# Substitutions in a minibinder against a Eubacteriales purine nucleoside phosphorylase

The target is a purine nucleoside phosphorylase from Eubacteriales, possibly just one domain of it. The site consists mostly of loops, together with some helix and strand residues.

Target sequence: MKRILVVTHCILNRASKVKSYNVEEINEENELRKELLKEVFEKDIELLQLPCPEFTMYGAKRWGHVKDQFDNPFFRNHCKNILNPVIDQLIEYYSNKEKFQVIGIVAIDGSPSCGYNFTCKGNYGGELGGCTTLNEKIESIILENESGVFMEELKKLLNDNSISIPIRTLKDEITYLKKL

Starting minibinder, 72 residues in three helices: NRRNRAARQRVALAVLENNPLGDAAVSVAERFIATGGQTPHDRRNARDLLQRRLKALPDDQKAKAVIARLAQ

Structure prediction before any mutation:
């Protein structure tokens, strides 16, 4: 029996993340992903990395997005297209349950694409030059109790294929793995 | 709540970094201070970004005043 953990792209590759200005948060997330990988190694768990929907659409020069900017048919279709090869692989694992067990999906809360419990929303965007309401737009930003767009598309694809996999944040996954 | 404030402050810093000479940069920085709850790193980042503005616009008295407030 091979156990497989699905991880959002940035768990294995932080170079694709949008720039962050909070050093404490960067360091904490980096320590948590090291701790996750230690558990994965010690328990002989295999990894399946998800693609990064933001990096593969907007590249390295992107900055600051909210979910509302991604909530359009172009970004949603992009998410489906880059997820299709992963979904096909998950279908094959689920067709061979005597050999494979997919134990979870690790999400990053707060992300407009990869958030599970919370995502970042607001009336933010548009031209910056001449914008007299920029502070009001920034102040409209809130964390809502919903998932990011990529995570929503992933859940739809899993549901369409009758695949049920637990989704946990990084901290919750570490706690789960330590009890195995 | 604190998570909403943090999300707003990170966007404010991103605006300052990507548009430091923009019409709204000083106003965004002023609101950043007024919101409160910044980490010491956030305050240093905002100050450094406004210092880029002063290299291009050395007579911007509002930017100088905001930089001084960020140092407190």
């Amino acid at each position: 029996m091979k156990r497989i953990l699905v991880v959002t792209h940035c768990i294995l590759n932080r170079a694709s993340k949008v720039k962050s200005y909070n050093v404490e948060e960067i360091n904490e997330e980096n320590e948590l992903r090291k701790e996750l990988l230690k558990e994965v190694f010690e328990k002989d768990i295999e990894l399946l990395q998800l693609p990064c929907p933001e990096f593969t659409m907007y590249g390295a020069k992107r900055w600051g997005h909210v979910k509302d900017q991604f909530d359009n048919p172009f970004f949603r279709n992009h998410c489906k297209n880059i997820l299709n090869p992963v979904i096909d692989q998950l279908i094959e694992y689920y067709s061979n349950k005597e050999k494979f067990q997919v134990i979870g999906i690790v999400a990053i809360d707060g992300s407009p694409s990869c958030g599970y419990n919370f995502t970042c929303k607001g009336n933010y965007g548009g031209e910056l030059g001449g914008c007299t309401t920029l502070n009001e737009k920034i102040e409209s930003i809130i964390l809502e109790n919903e998932s990011g767009v990529f995570m929503e598309e992933l859940k739809k694809l899993l549901n369409d294929n009758s695949i049920s996999i637990p989704i946990r944040t990084l901290k919750d996954e570490i706690t789960y793995l330590k009890k195995l | 709540n604190r998570r909403n404030r943090a999300a707003r402050q990170r966007v404010a810093l991103a605006v300052l970094e990507n548009n430091p000479l923009g019409d709204a940069a000083v106003s965004v920085a002023e609101r950043f201070i007024a919101t409160g709850g910044q980490t010491p790193h956030d305050r240093r980042n905002a100050r450094d970004l406004l210092q880029r503005r002063l290299k291009a616009l050395p007579d911007d008295q509002k930017a100088k005043a905001v930089i001084a407030r960020l140092a407190q």

All structures and binding effects described here are predictions, and none has been measured. Each trial modifies the working design, meaning the best variant so far, and is compared with it.

## Trial 1: R10A+S27F

R10A+S27F ranks far lower, so the starting sequence remains the working design. There, Arg10 in binder helix 1 forms a salt bridge with target Glu25, and Ser27 in helix 2 hydrogen-bonds to target Asn135. Alanine removes the charge, while phenylalanine puts a bulky ring where a small hydroxyl fits. The variant cannot be placed reliably on the target, and either substitution could be responsible.

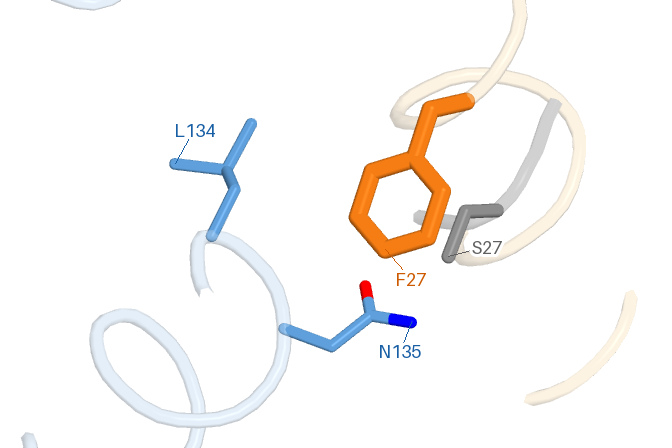
S27F beside target Leu134 and Asn135, with the old side chain in gray, the new one in orange and target residues in blue. Only one of the repeated predictions is pictured each time, with dashes for its possible hydrogen bonds; the text follows the consensus of the predictions, so the two can differ.

## Trial 2: H41A

H41A leaves the ranking essentially unchanged and is not kept. His41, in binder helix 3, rests against target Val23, whereas alanine makes no consistent contact. Since the ring can go at little predicted cost, this contact probably contributes little.

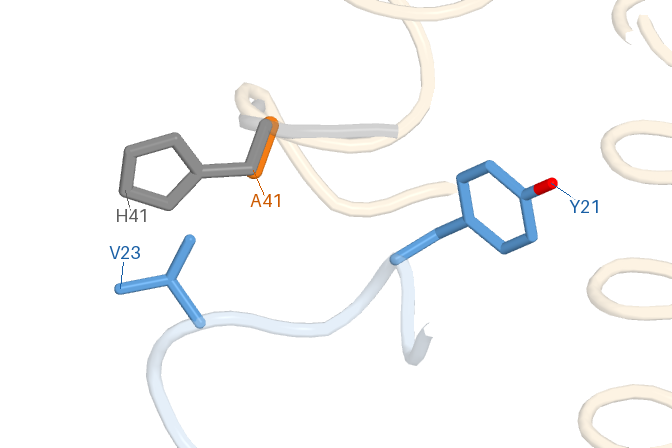
H41A with target Tyr21 and Val23.

## Trial 3: A24I+R31N

A24I+R31N gives a large predicted loss and is dropped. Both positions lie in binder helix 2: Ala24 touches target Leu134, and Arg31 lies along target Asn135 and Glu139, forming a salt bridge with the latter. Asparagine lacks arginine's reach and charge, and beta-branched isoleucine may fit awkwardly at position 24. With no dependable model of the new complex, both explanations stay open.

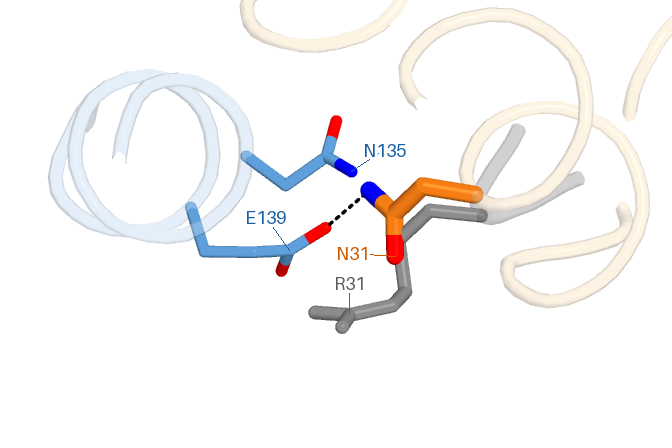
R31N with target Asn135 and Glu139.

## Trial 4: N4R

With N4R, the design ranks much lower, so Asn4 stays. Near the start of binder helix 1, this asparagine contacts target Ile142 and hydrogen-bonds to the backbone of Leu143, both strand residues. The arginine variant has no reliable bound arrangement. A backbone partner has little freedom to move, so the short amide plausibly supplies a geometry that the much longer arginine cannot match.

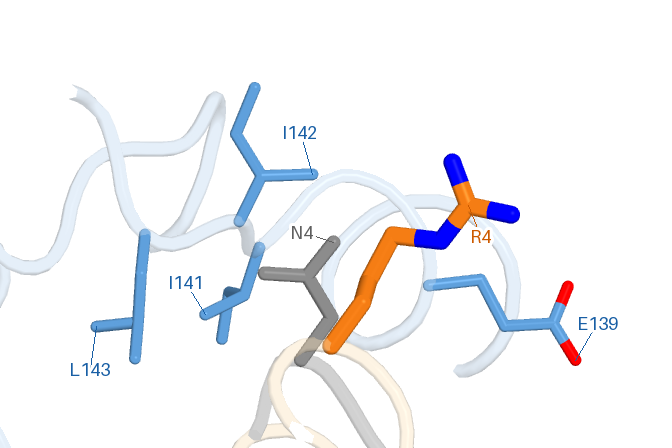
N4R laid onto the earlier design's pose, with target Glu139, Ile141, Ile142 and Leu143.

## Trial 5: A24Q

A24Q brings a predicted gain and enters the working design. Like the alanine it replaces in binder helix 2, glutamine sits against target Leu134, so no new partner explains the result. Its longer, helix-friendly side chain may cover more of the leucine while leaving the amide exposed to water. Position 24 evidently has room for something larger than alanine.

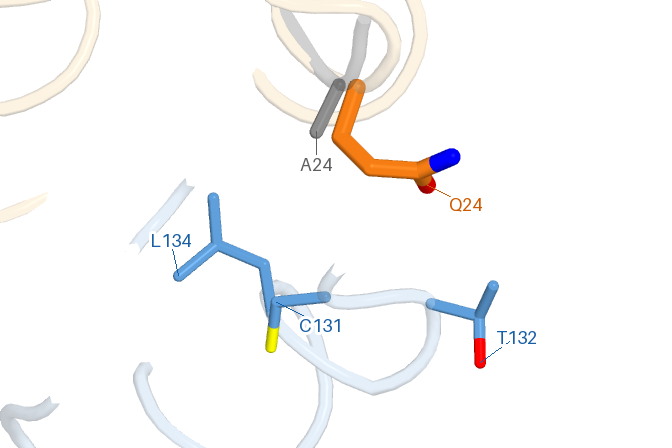
A24Q with target Cys131, Thr132 and Leu134.

## Trial 6: R52K

R52K makes no appreciable difference to the ranking, and Arg52 is retained. Neither side chain at this position in binder helix 3 keeps up a contact with the target. A neutral result is reasonable for a swap that preserves positive charge away from the interface.

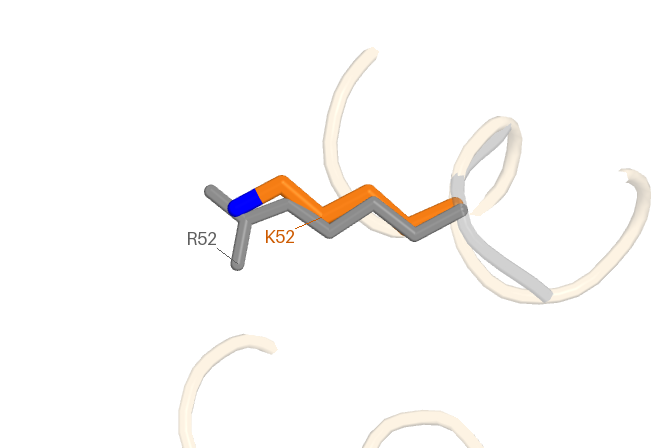
R52K, with no target residue close enough to be drawn.

## Trial 7: D23R

D23R ranks about level with the working design and is left out. Asp23, in the binder loop before helix 2, only grazes target Gly130. Arginine brushes target Gly129, Gly130 and Thr132, and elsewhere binder Arg10 picks up a contact with target Asn22. Tolerance of a full charge reversal suggests that position 23 is peripheral.

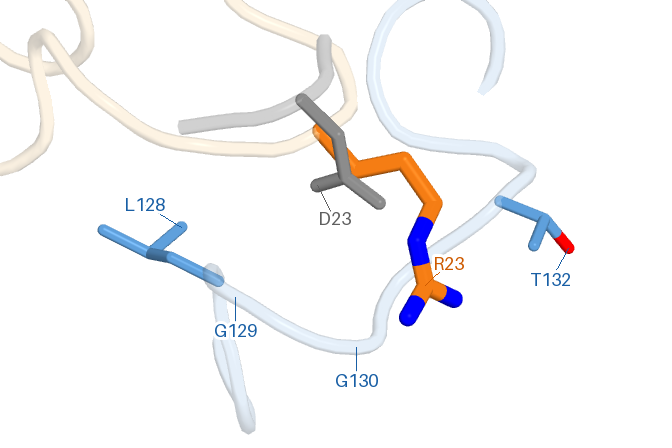
D23R with target Leu128, Gly129, Gly130 and Thr132.

## Trial 8: R8V

R8V produces a large predicted loss and is discarded. Arg8, in binder helix 1, lies against target Ile138, Glu139 and Ile141 and hydrogen-bonds to the backbones of the last two. Arginine suits such a spot because it combines a long aliphatic stem with a hydrogen-bonding tip. The variant's placement is uncertain, but valine probably falls short in reach and has no side-chain donor.

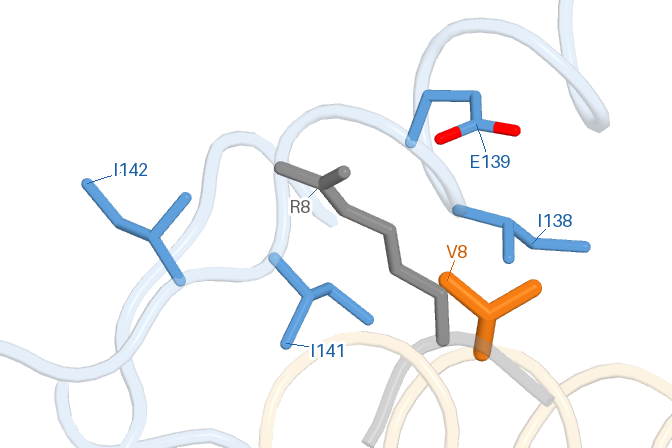
R8V with target Ile138, Glu139, Ile141 and Ile142.

## Trial 9: N4R+N18H

N4R+N18H ranks far below the working design, which stands. Before the change, binder Asn4 engages target Ile142 and Leu143, while Asn18, at the other end of helix 1, touches target Trp63. No trustworthy complex emerges afterward. N4R alone already gives a large predicted loss, so this pair says little about histidine at position 18.

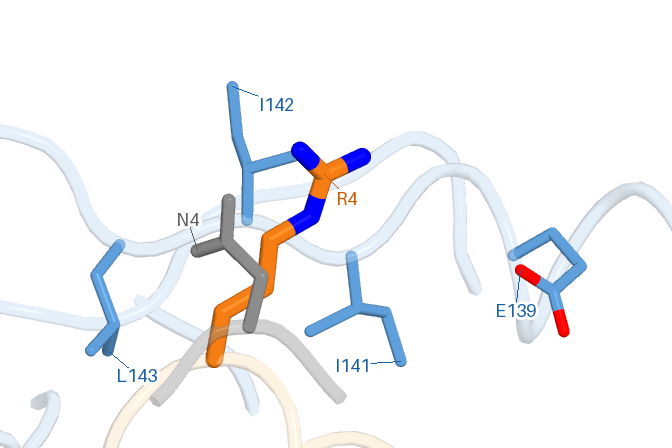
N4R with target Glu139, Ile141, Ile142 and Leu143.

## Trial 10: N45Y

For N45Y the ranking holds steady, and the substitution is not adopted. Asn45, in binder helix 3, hydrogen-bonds to the backbone of target Tyr21 in the starting model but only skims that residue in the working design. Tyrosine settles against Tyr21 and hydrogen-bonds to target Lys19. The contacts do not explain why these additions bring no predicted benefit.

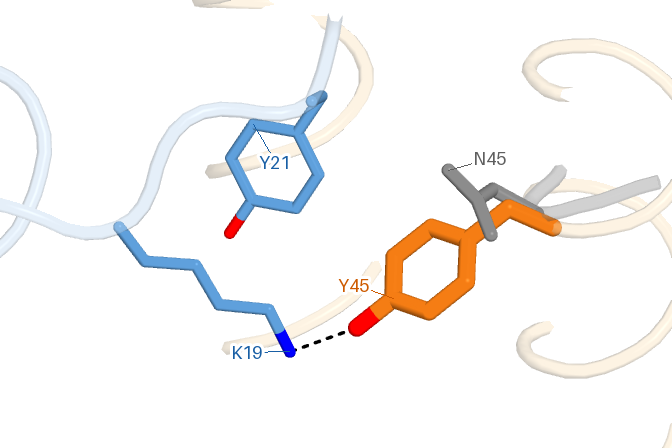
N45Y with target Lys19 and Tyr21.

## Trial 11: R8I+Q24D

R8I+Q24D leads to a large predicted loss, and neither is carried forward. Isoleucine cannot reproduce the hydrogen bonds from binder Arg8 to the target backbone at Glu139 and Ile141, echoing R8V. In helix 2, aspartate replaces the glutamine beside target Leu134 with a short, charged residue less suited to helices. The variant has no convincing placement, and both changes may contribute.

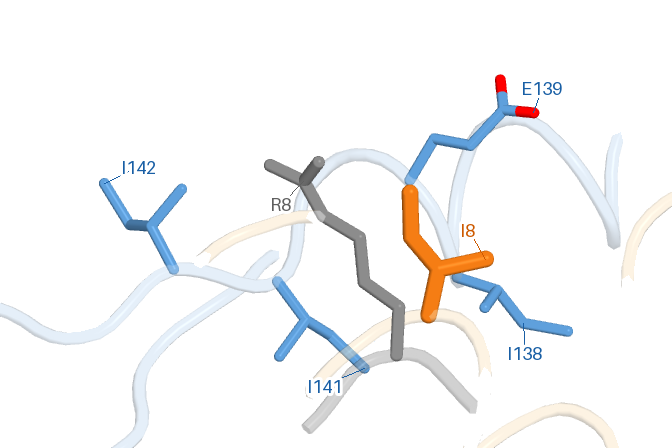
R8I laid onto the earlier design's pose, with target Ile138, Glu139, Ile141 and Ile142.

## Trial 12: R3L+D42Y

The R3L+D42Y variant ranks much lower and is set aside. Arg3, in binder helix 1, leans on target Phe118 and Leu143, while Asp42 in helix 3 makes only glancing contact with target Tyr21 and Asn22. Leucine may lack the reach of arginine, or tyrosine may crowd the target loop. The new contacts cannot be modelled reliably, and neither substitution is tested alone.

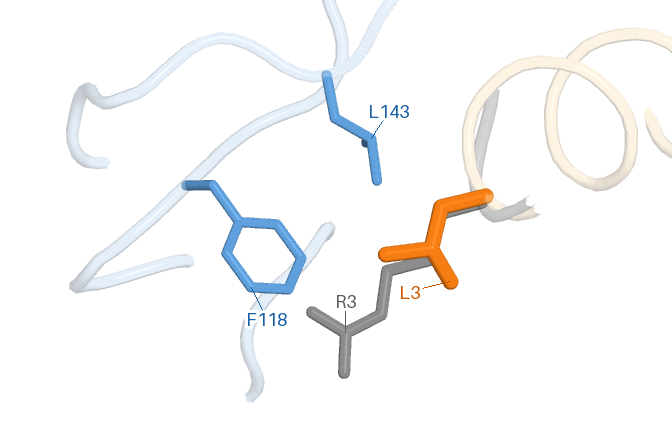
R3L with target Phe118 and Leu143.

## Trial 13: V11M+N18H

V11M+N18H ranks higher, and both substitutions join the working design. In binder helix 1, Val11 contacts target Tyr124 and Ile141; methionine keeps both and also reaches Gly64 and Ile138. His18 sits against target Trp63, as asparagine does. Meanwhile, binder Arg8 gives up its packing against target Ile141.

Flexible methionine may fill this largely hydrophobic patch better, and histidine offers the tryptophan an aromatic neighbor, but the credit belongs to the pair. The result also supports N4R as the main problem in trial 9.

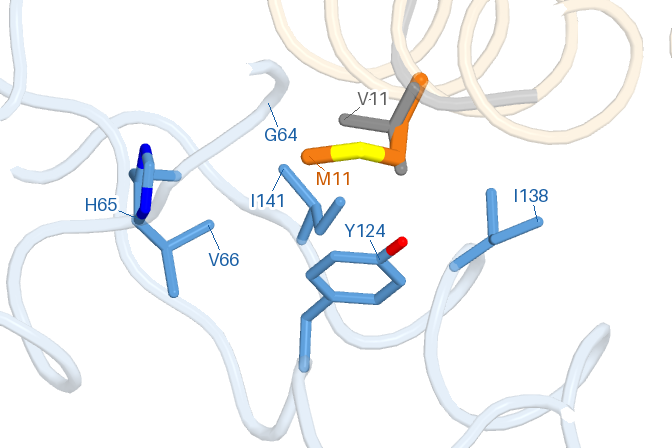
V11M with target Gly64, His65, Val66, Tyr124, Ile138 and Ile141.

## Trial 14: V28N

V28N causes a large predicted loss, so valine is retained. Val28, in binder helix 2, nestles against Leu134 and Ile138 on a target helix. Asparagine is similar in size but polar, and the variant finds no well-defined position on the target. A likely reason is the cost of burying an amide against hydrocarbon side chains that cannot hydrogen-bond to it.

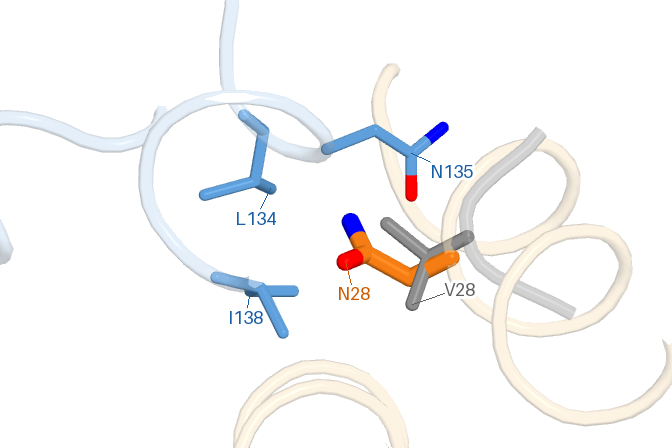
V28N laid onto the earlier design's pose, with target Leu134, Asn135 and Ile138.

## Trial 15: R10Q

R10Q yields a predicted gain and is carried forward. Position 10 in binder helix 1 trades its salt bridge with target Glu25 for hydrogen bonds to target Ser20 and the Tyr21 backbone, plus close contact with Tyr21 and Asn22. Elsewhere, binder Val15 loses contact with target Tyr124.

The neutral amide seems to suit this loop better than the charge pair does. Losing the salt bridge is therefore an incomplete explanation for trial 1, where alanine offers no replacement hydrogen bonds and S27F is also present.

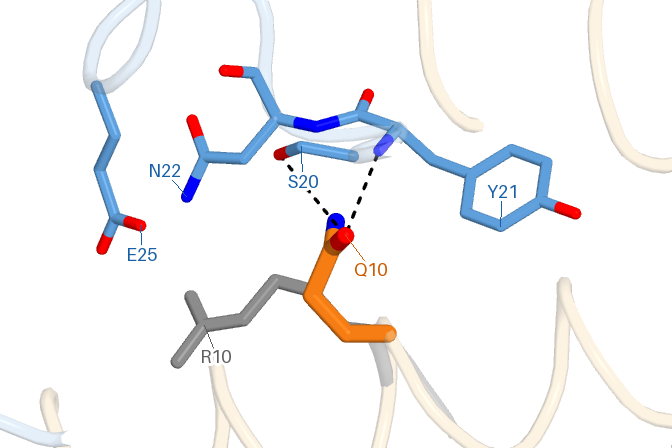
R10Q with target Ser20, Tyr21, Asn22 and Glu25.

## Trial 16: N19D

N19D ranks about the same, and Asn19 stays. In the binder loop after helix 1, both asparagine and aspartate lie against target Leu128. Their shapes are nearly identical, and the added charge appears to matter little here.

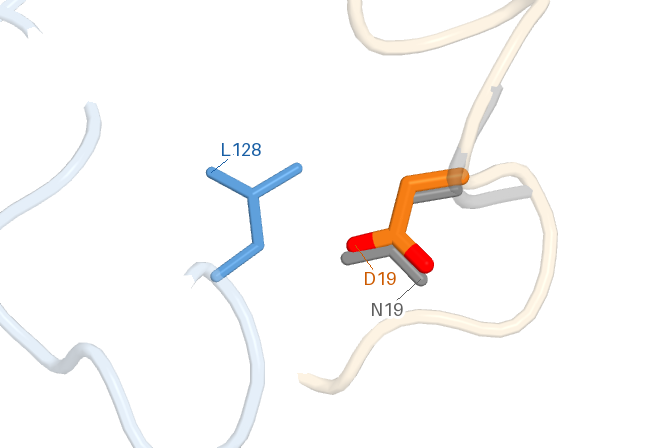
N19D with target Leu128.

## The final design and what the target wants

The best design overall carries R10Q+V11M+N18H+A24Q. It ranks far higher than the start, and its interface is predicted with confidence.

Final sequence: NRRNRAARQQMALAVLEHNPLGDQAVSVAERFIATGGQTPHDRRNARDLLQRRLKALPDDQKAKAVIARLAQ

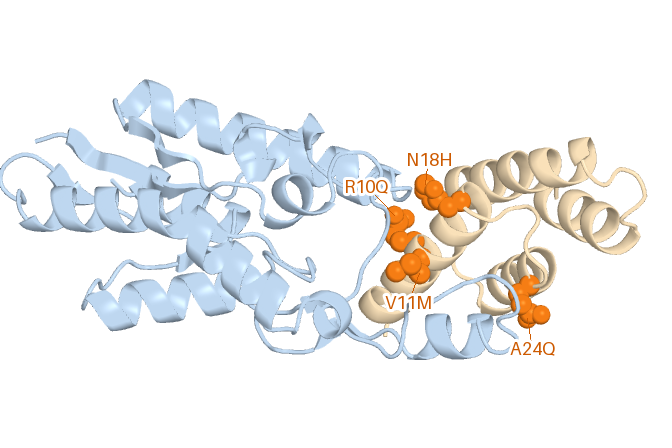
The final complex, with the target in pale blue, the binder in pale orange and the side chains changed by R10Q+V11M+N18H+A24Q as orange spheres.

The predictions favor an interface carried by binder helices 1 and 2. In helix 1, they favor polar side chains of the right length to reach the target backbone: Asn4 for Leu143, Arg8 for Glu139 and Ile141, and Gln10 for Tyr21. They also favor, as a pair, a flexible hydrophobic Met11 among target Tyr124, Ile138 and Ile141 and an aromatic His18 beside target Trp63.

In helix 2, the preference is for nonpolar Val28 against target Leu134 and Ile138, and for glutamine over alanine at position 24. Binder Arg3, Ser27 and Arg31 look worth preserving, although the evidence comes only from paired substitutions. Binder Leu13, Ala14 and Glu17 all contact target Tyr21 but remain untested.

The clearest things to avoid, by these predictions, are arginine at binder position 4, a short branched hydrophobic residue at 8 and a polar amide at 28. The substitutions tried at loop positions 19 and 23 and helix 3 positions 41, 45 and 52 hardly move the ranking, suggesting more freedom there.